# Designing a minibinder for a CHAD domain protein

The target is a CHAD domain-containing protein from Phyllobacterium. The binding site lies mostly on its helices, and the binder is a 91-residue miniprotein.

Target sequence: MLDPLERKALKRGRRFHRLRPEARHRLRITLKKLRCSAEFFLPLYANQASTRKYLKQLSRLQDALGKANDIRTTRTLLSDVREHVDSPGVHRAIGAVIGWQGHIEPAGARRLNNSWRKFRRTAPFWPC

Starting binder: MEDKEFKEVLDELEELPPKSPEGQVVKLLFGQILYRQGVDVKDVVKFLKKLEKKSDSKVAKLIAKAKEKLKKDKDDDDFAKVIKEIVKFIL

The two are predicted to dock like this:
């Protein structure tokens, strides 16, 4: 049944902009299950436009969440390298990368929040 | 990608010794960031090709594996996982 999975996703996505990494991870897992289930039951629903719109918005959200998770991992690795390196050139390069990430990060955060908002506003293609 | 901060990154990366293990790690992590920022996959592949050419044979083989993951699979987790493996191998 798709309704329990969608309710769980919406519950786990409450205050989306405030989600801590663990909560964001749990939401990402729930969205993967929802997508897999929606695709499995897809042949039972005739309205292809509604179905495609829902799956498209869900896919866009999953992509945005995946990319946001990769940023955290990458920053952690850069910090680890900086702590264990004596090279001034490497320190400058890492500093430049981190500075550039900080410069572009607000736009990335807005795009992620917009993806959640669009998904939340997209009507399910299945009846209640 | 035309802002001053981005150009500064490119300048600093180009000054790193091509065989430096830590320099290679920073370049690899930058490639992952480019991909995450929505840079076209073909341009990320071009960046990785340049890095591959300057790497020893073991690191080059791993970079080739990462390029193939980008071309075939749109699952961002797989690319990030391969990059992590390469970083662990180098360090």
């Amino acid at each position: 049944m798709l309704d329990p999975l969608e309710r769980k996703a919406l519950k786990r996505g409450r205050r989306f902009h405030r989600l801590r990494p663990e909560a964001r991870h749990r939401l990402r897992i729930t969205l993967k299950k929802l997508r897999c289930s929606a695709e499995f039951f897809l042949p039972l629903y005739a309205n292809q436009a509604s179905t495609r719109k829902y799956l498209k918005q869900l896919s866009r959200l999953q992509d945005a969440l995946g990319k946001a998770n990769d940023i955290r991992t990458t920053r952690t690795l850069l910090s680890d390298v900086r702590e264990h390196v004596d090279s001034p050139g490497v320190h400058r390069a890492i500093g430049a990368v981190i500075g550039w990430q900080g410069h572009i990060e607000p736009a990335g955060a807005r795009r992620l929040n917009n993806s959640w908002r669009k998904f939340r506003r997209t009507a399910p293609f299945w009846p209640c | 990608m035309e802002d001053k901060e981005f150009k500064e990154v490119l300048d600093e990366l180009e000054e790193l010794p091509p065989k430096s293990p830590e320099g290679q790690v920073v370049k690899l992590l930058f490639g992952q960031i480019l991909y995450r920022q929505g840079v076209d996959v073909k341009d990320v592949v071009k960046f990785l090709k340049k890095l591959e050419k300057k790497s020893d044979s073991k690191v080059a083989k791993l970079i080739a594996k990462a390029k193939e993951k980008l071309k075939k699979d749109k699952d961002d987790d797989d690319f990030a996982k391969v990059i992590k493996e390469i970083v662990k191998f180098i360090l």

None of these binders has been made or tested, so all structures and binding effects are computed. Each candidate is compared with the parent sequence, the best design up to that point.

## The binder's helices and tail

Should I expect L29T to change binding to the target? Yes, it is predicted to weaken it. Binder L29, on helix 2, rests against target T74, L77 and L78. Threonine reaches the same residues, but it is smaller and more polar, so it probably covers this greasy patch less well.

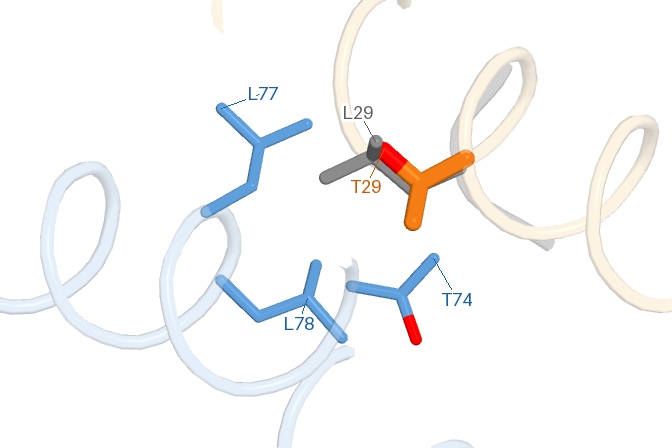
L29T beside target T74, L77 and L78, with the old side chain gray, the new one orange and the target's residues blue. Each close-up shows one of several predicted models, with close polar atoms joined by dashes; the text follows the consensus of the predictions, so the two can differ.

What does E12Q+L29F do to affinity? It sharply reduces predicted affinity, leaving no reliable model of the complex. Binder E12, on helix 1, forms a salt bridge with target R92 that neutral glutamine cannot keep, while phenylalanine may crowd the space L29 occupied. Either could be responsible.

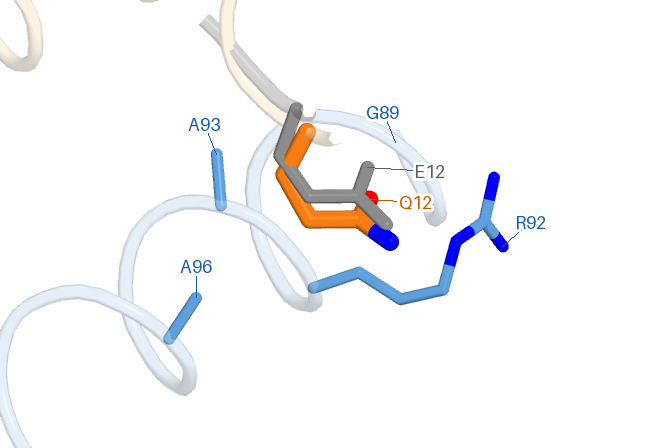
E12Q with target G89, R92, A93 and A96.

Is L91T an improvement over the parent sequence? No, it is a predicted step backward, and its placement on the target is uncertain. The binder's last residue only grazes target V81, so the contacts do not explain the loss.

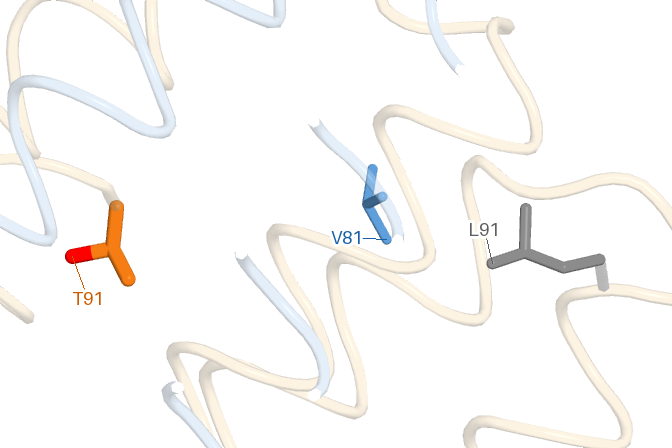
L91T laid onto the earlier design's pose, near target V81.

If L13Q+I33V went into the binder, would the complex be more or less stable? Much less stable, by prediction, with no dependable binding position. Binder L13 scarcely meets target A93 and may help hold the binder's own fold. I33, on helix 2, lies against target T74, W100 and Q101, which the shorter valine may struggle to reach. The two effects cannot be separated.

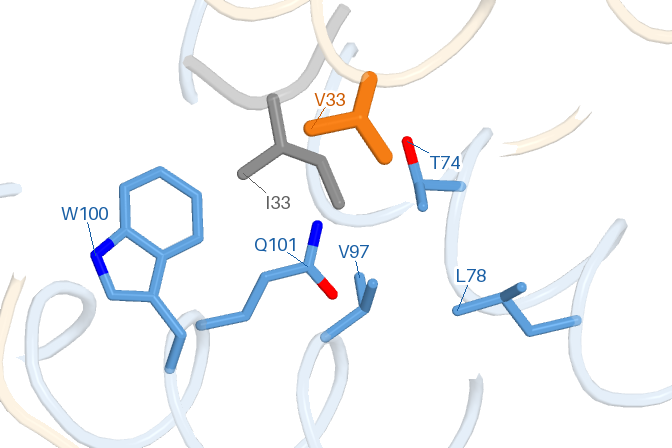
I33V among target T74, L78, V97, W100 and Q101.

Would V9D+D76A leave binding intact? No, computed binding becomes far worse and the docking is unresolved. Binder V9 nestles against target A96, V97 and W100, whereas D76, on helix 5, only skims target D63. Burying a charge at position 9 is the likelier cause, though it is not tested alone.

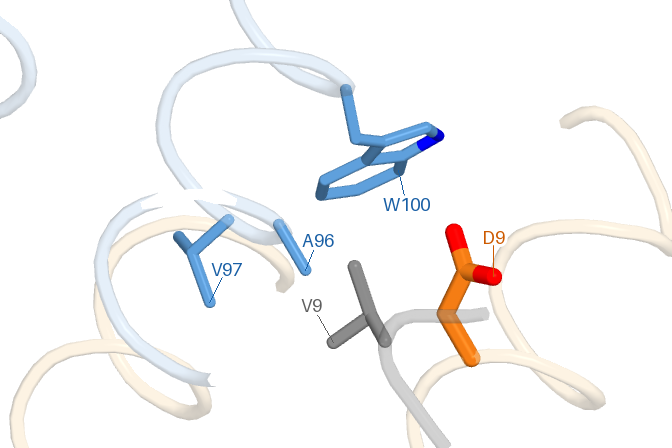
V9D laid onto the earlier design's pose, facing target A96, V97 and W100.

## Helix 1 and its flanking loops

How does E5K affect affinity? Predicted affinity stays about the same. Lysine lies along target W100 and H103 just as glutamate did. Since the charge can be reversed, the contact probably depends on the carbon portion of the side chain.

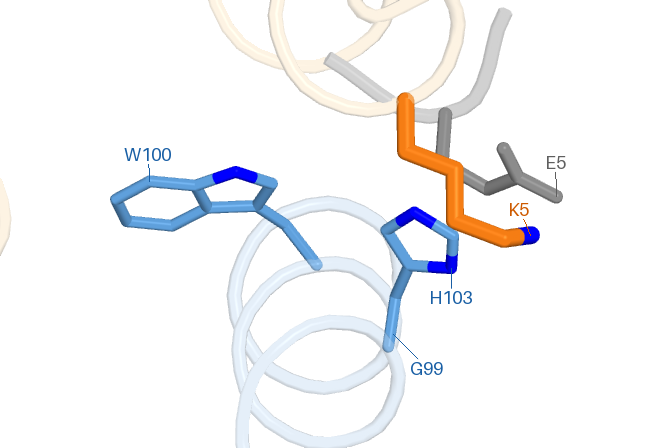
E5K next to target G99, W100 and H103.

Does M1L improve on the parent sequence? No, it is predicted to bind less well. The binder's first residue leans on target W100, and leucine keeps only a glancing contact. Methionine's longer, more flexible chain may reach the ring more easily.

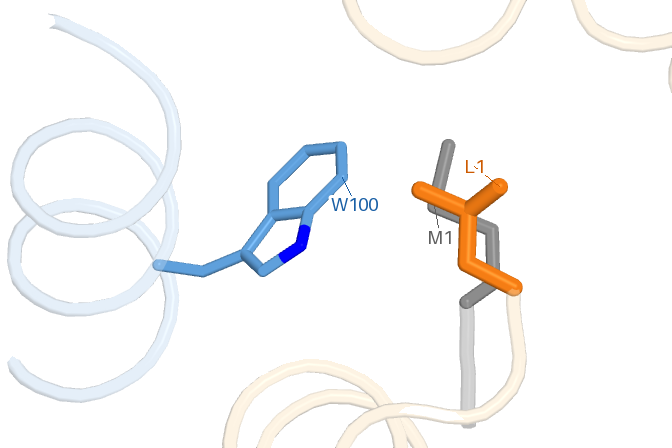
M1L near target W100.

Would E15G+L16F make the complex more or less stable? Far less stable in the prediction, which cannot place the binder with confidence. Binder E15 has no consistent target contact, but glycine could loosen the end of helix 1. L16, in the following loop, fits against target G89, V90 and A93, where a rigid ring may be too bulky. Both remain suspects.

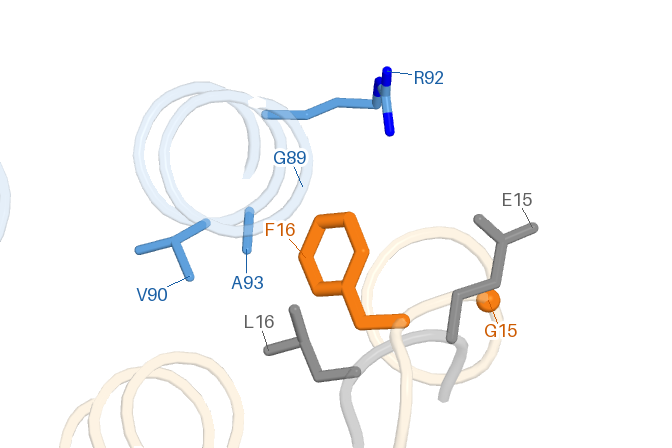
L16F and E15G with target G89, V90, R92 and A93.

Should I expect L16T to change binding? Yes, the modelled change is for the worse. Threonine keeps target V90 but loses G89 and A93, and binder E22 also lets go of V90. Leucine seems to have the reach needed to cover this surface of small residues.

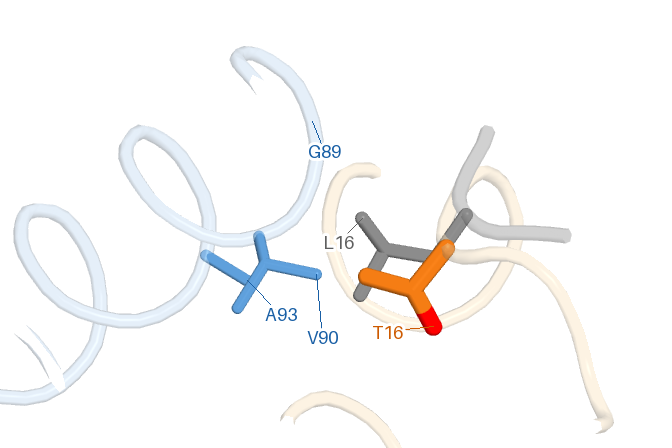
L16T beside target G89, V90 and A93.

What does E5F do to affinity? It leaves computed affinity roughly unchanged. Phenylalanine meets the same target W100 and H103 as glutamate, and binder R36 gains a contact with target G66. An aromatic ring here brings no clear benefit by itself.

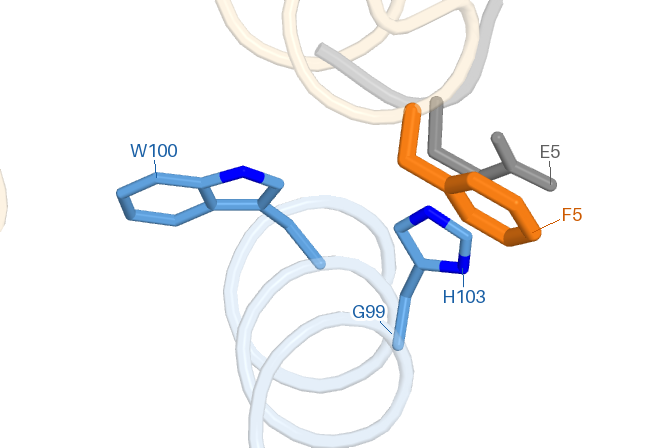
E5F alongside target G99, W100 and H103.

## The surface around target W100 and A93

Is I33Q an improvement over the parent sequence? Yes, a large predicted improvement, and it becomes the new parent sequence. Isoleucine offered only nonpolar contact to target T74, W100 and Q101. Glutamine stays against T74 and W100, reaches I71, and forms hydrogen bonds to T74, Q101 and the backbone of D70. Its amide probably satisfies polar groups that isoleucine merely covered. Binder V26, L34 and R36 also gain contacts, with target A93, W100 and G66 respectively.

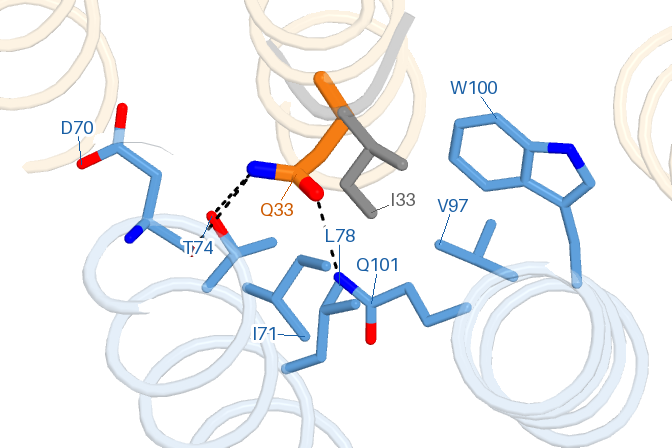
I33Q among target D70, I71, T74, L78, V97, W100 and Q101.

If L16Y+F30Y went in, how stable would the complex be? Much less stable, by prediction, with no trustworthy arrangement of the two proteins. Binder position 16 again presents a ring to target G89, V90 and A93. F30, on helix 2, touches target V97 and W100, where an added hydroxyl might lack a partner. Either mutation could do the harm.

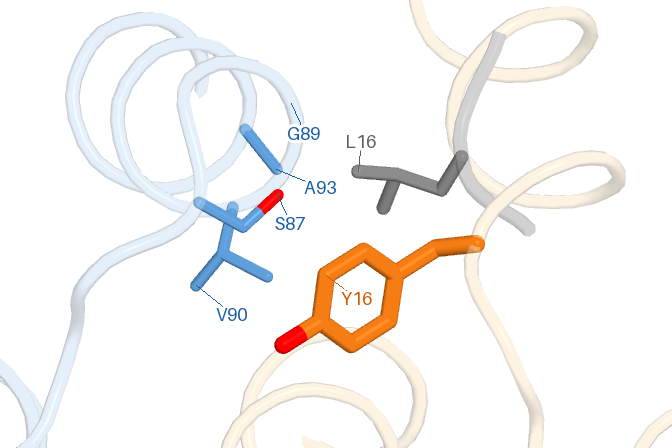
L16Y with target S87, G89, V90 and A93.

Would F6R leave binding intact? Yes, predicted binding is about the same. Arginine only brushes target W100, which phenylalanine lay against, and binder L34 loses its W100 contact too. Both contacts appear dispensable.

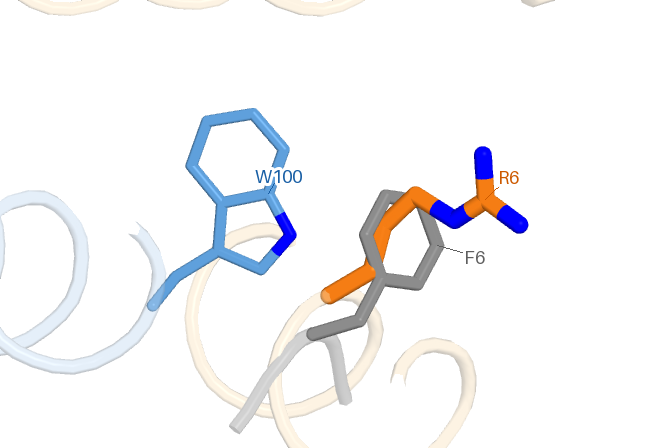
F6R near target W100.

How does E5I+L13M affect affinity? Modelled affinity hardly moves. Isoleucine keeps target W100 and H103, and methionine firms up a marginal contact with target A93. Meanwhile, binder L16 loses target G89 and binder L34 loses W100, so gains and losses may cancel.

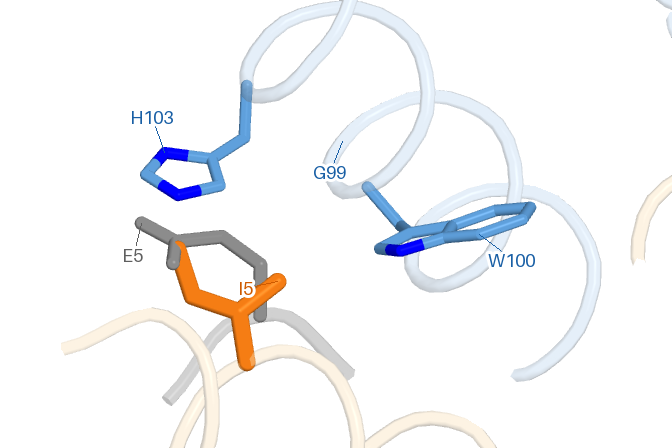
E5I beside target G99, W100 and H103.

Is M1K+L16W better than the parent sequence? No, it is predicted to be far worse, and its binding position is unclear. Binder M1 has no stable target contact in this parent, which points toward tryptophan crowding target G89, V90 and A93. Every candidate with a ring at position 16 has fared very poorly, although each carried a second mutation.

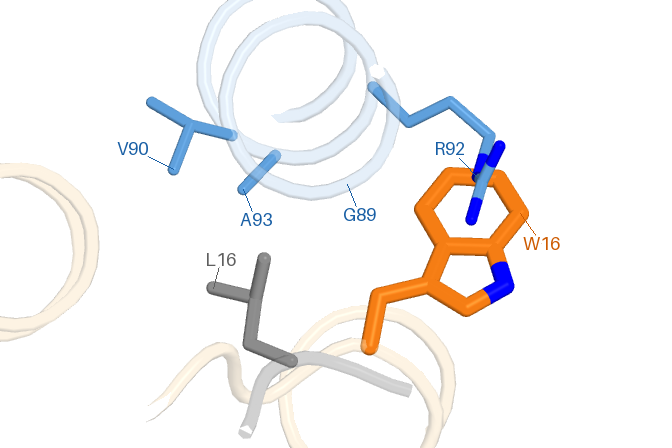
L16W with target G89, V90, R92 and A93.

## Helix 5 and the face of helices 1 and 2

Would D76S make the complex more or less stable? It is predicted to be about equally stable. Serine removes a negative charge near target D63 and makes no lasting contact itself. Binder D3 gains a hydrogen bond to target H103, while binder F30, L34 and K84 lose target V97, W100 and L77 respectively. Any relief from repulsion seems small or offset, and D76 stays.

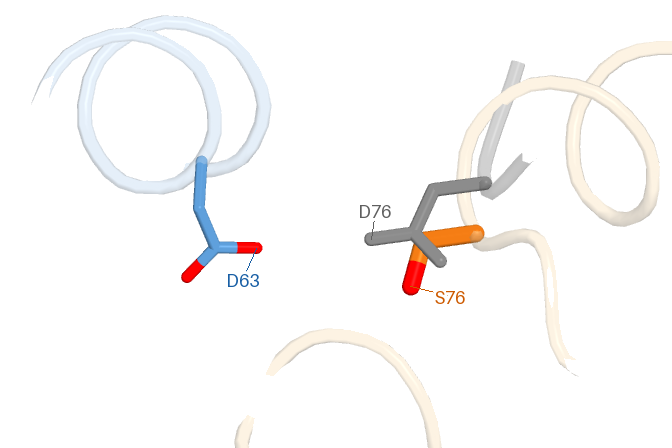
D76S near target D63.

Should I expect E5Y+F30W to change binding? Yes, predicted binding improves, and both mutations join the parent sequence. Tyrosine keeps target W100 and H103, and tryptophan keeps V97 and W100. Binder D3 gains a hydrogen bond to H103, while binder Q33 loses target I71 and binder L34 loses W100. The larger rings may cover more of the same surface. Earlier tolerance at position 5 hints that W30 matters more, but neither mutation is isolated.

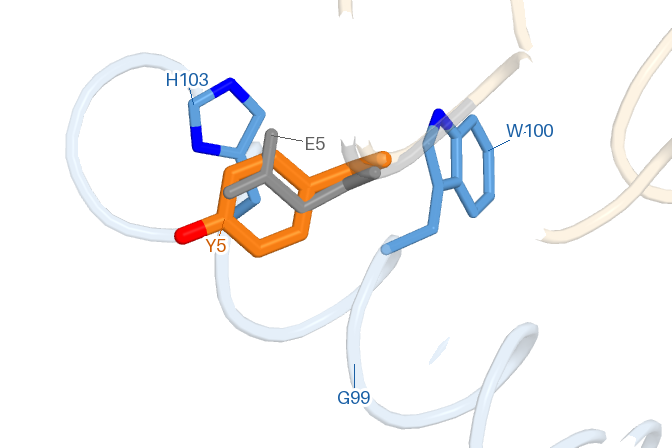
E5Y next to target G99, W100 and H103.

What does A80L+K84R do to affinity? It raises predicted affinity, and both helix 5 mutations are carried forward. Alanine hardly reached target D70, whereas leucine rests against D70 and T73. Arginine still touches T73 but gives up lysine's hydrogen bond to it and the contact with target L77. Binder R36 gains a hydrogen bond to the target G66 backbone, and binder Q33 regains I71 while losing its hydrogen bonds to D70 and T74. Leucine filling a gap is a plausible explanation, but the credit belongs to the pair.

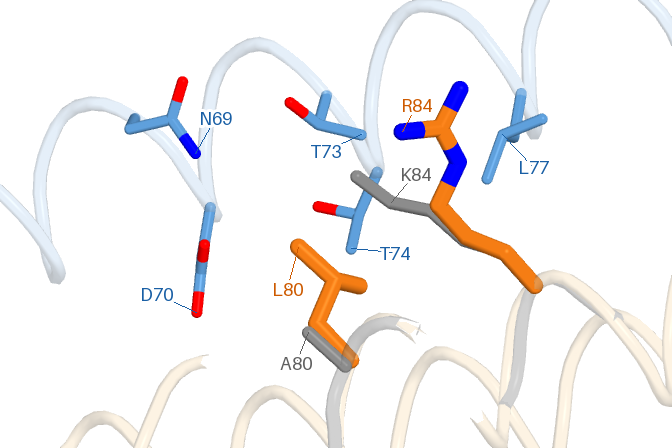
K84R and A80L with target N69, D70, T73, T74 and L77.

Is E8H+S20D an improvement over the parent sequence? No, it is a computed step backward. Histidine on helix 1 makes fuller contact with target A96 than glutamate did, and aspartate in the loop grazes target V90 as serine did. Binder Q33 trades its contact with target I71 for a hydrogen bond to T74. These shifts do not explain the decline.

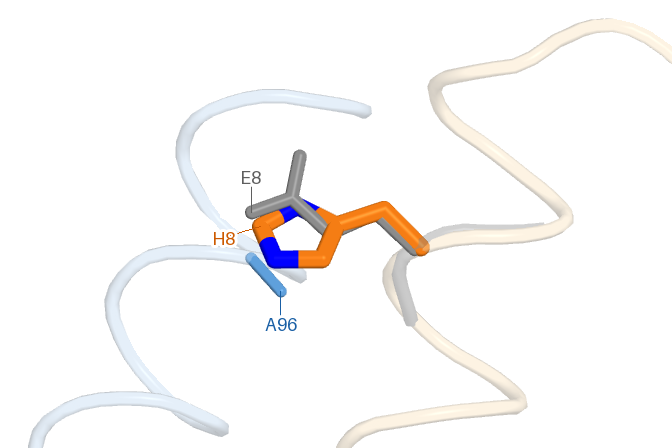
E8H beside target A96.

## What the target wants

The best design carries E5Y+F30W+I33Q+A80L+K84R. It is predicted to bind far better than the starting binder, with a confidently modelled interface.

Final binder: MEDKYFKEVLDELEELPPKSPEGQVVKLLWGQQLYRQGVDVKDVVKFLKKLEKKSDSKVAKLIAKAKEKLKKDKDDDDFLKVIREIVKFIL

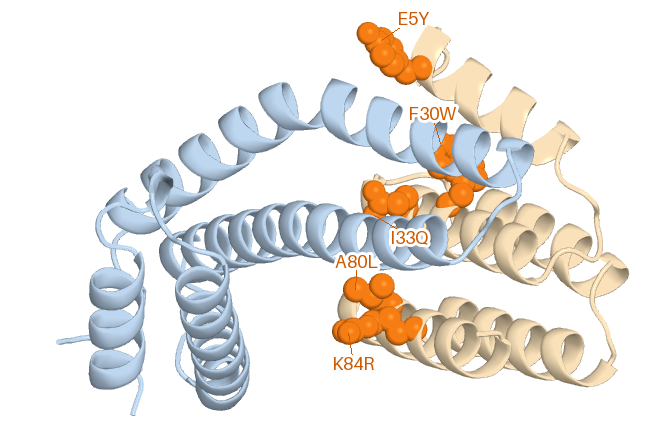
The whole final complex, with the target pale blue, the binder pale orange and the side chains that differ from the start as orange spheres.

The predictions favor a largely nonpolar interface with a well-placed polar group. Binder V9 and W30 cover target V97 and W100, L16 fits against G89, V90 and A93, and L29 covers T74, L77 and L78. Glutamine at binder position 33 gives the clearest gain, and its hydrogen bond to target Q101 survives into the final design.

Around this center, the models retain salt bridges from binder E12 to target R92, binder R36 to target D70, and binder D77 to target R28 and K32. They favor L80 and R84 together near target T73. Binder positions 5, 6 and 76 look tolerant of change.

The predictions argue against threonine at binder positions 16, 29 or 91, and against M1L in the starting binder. Rings at position 16 and a negative charge at position 9 also look best avoided, though that evidence comes only from paired mutations.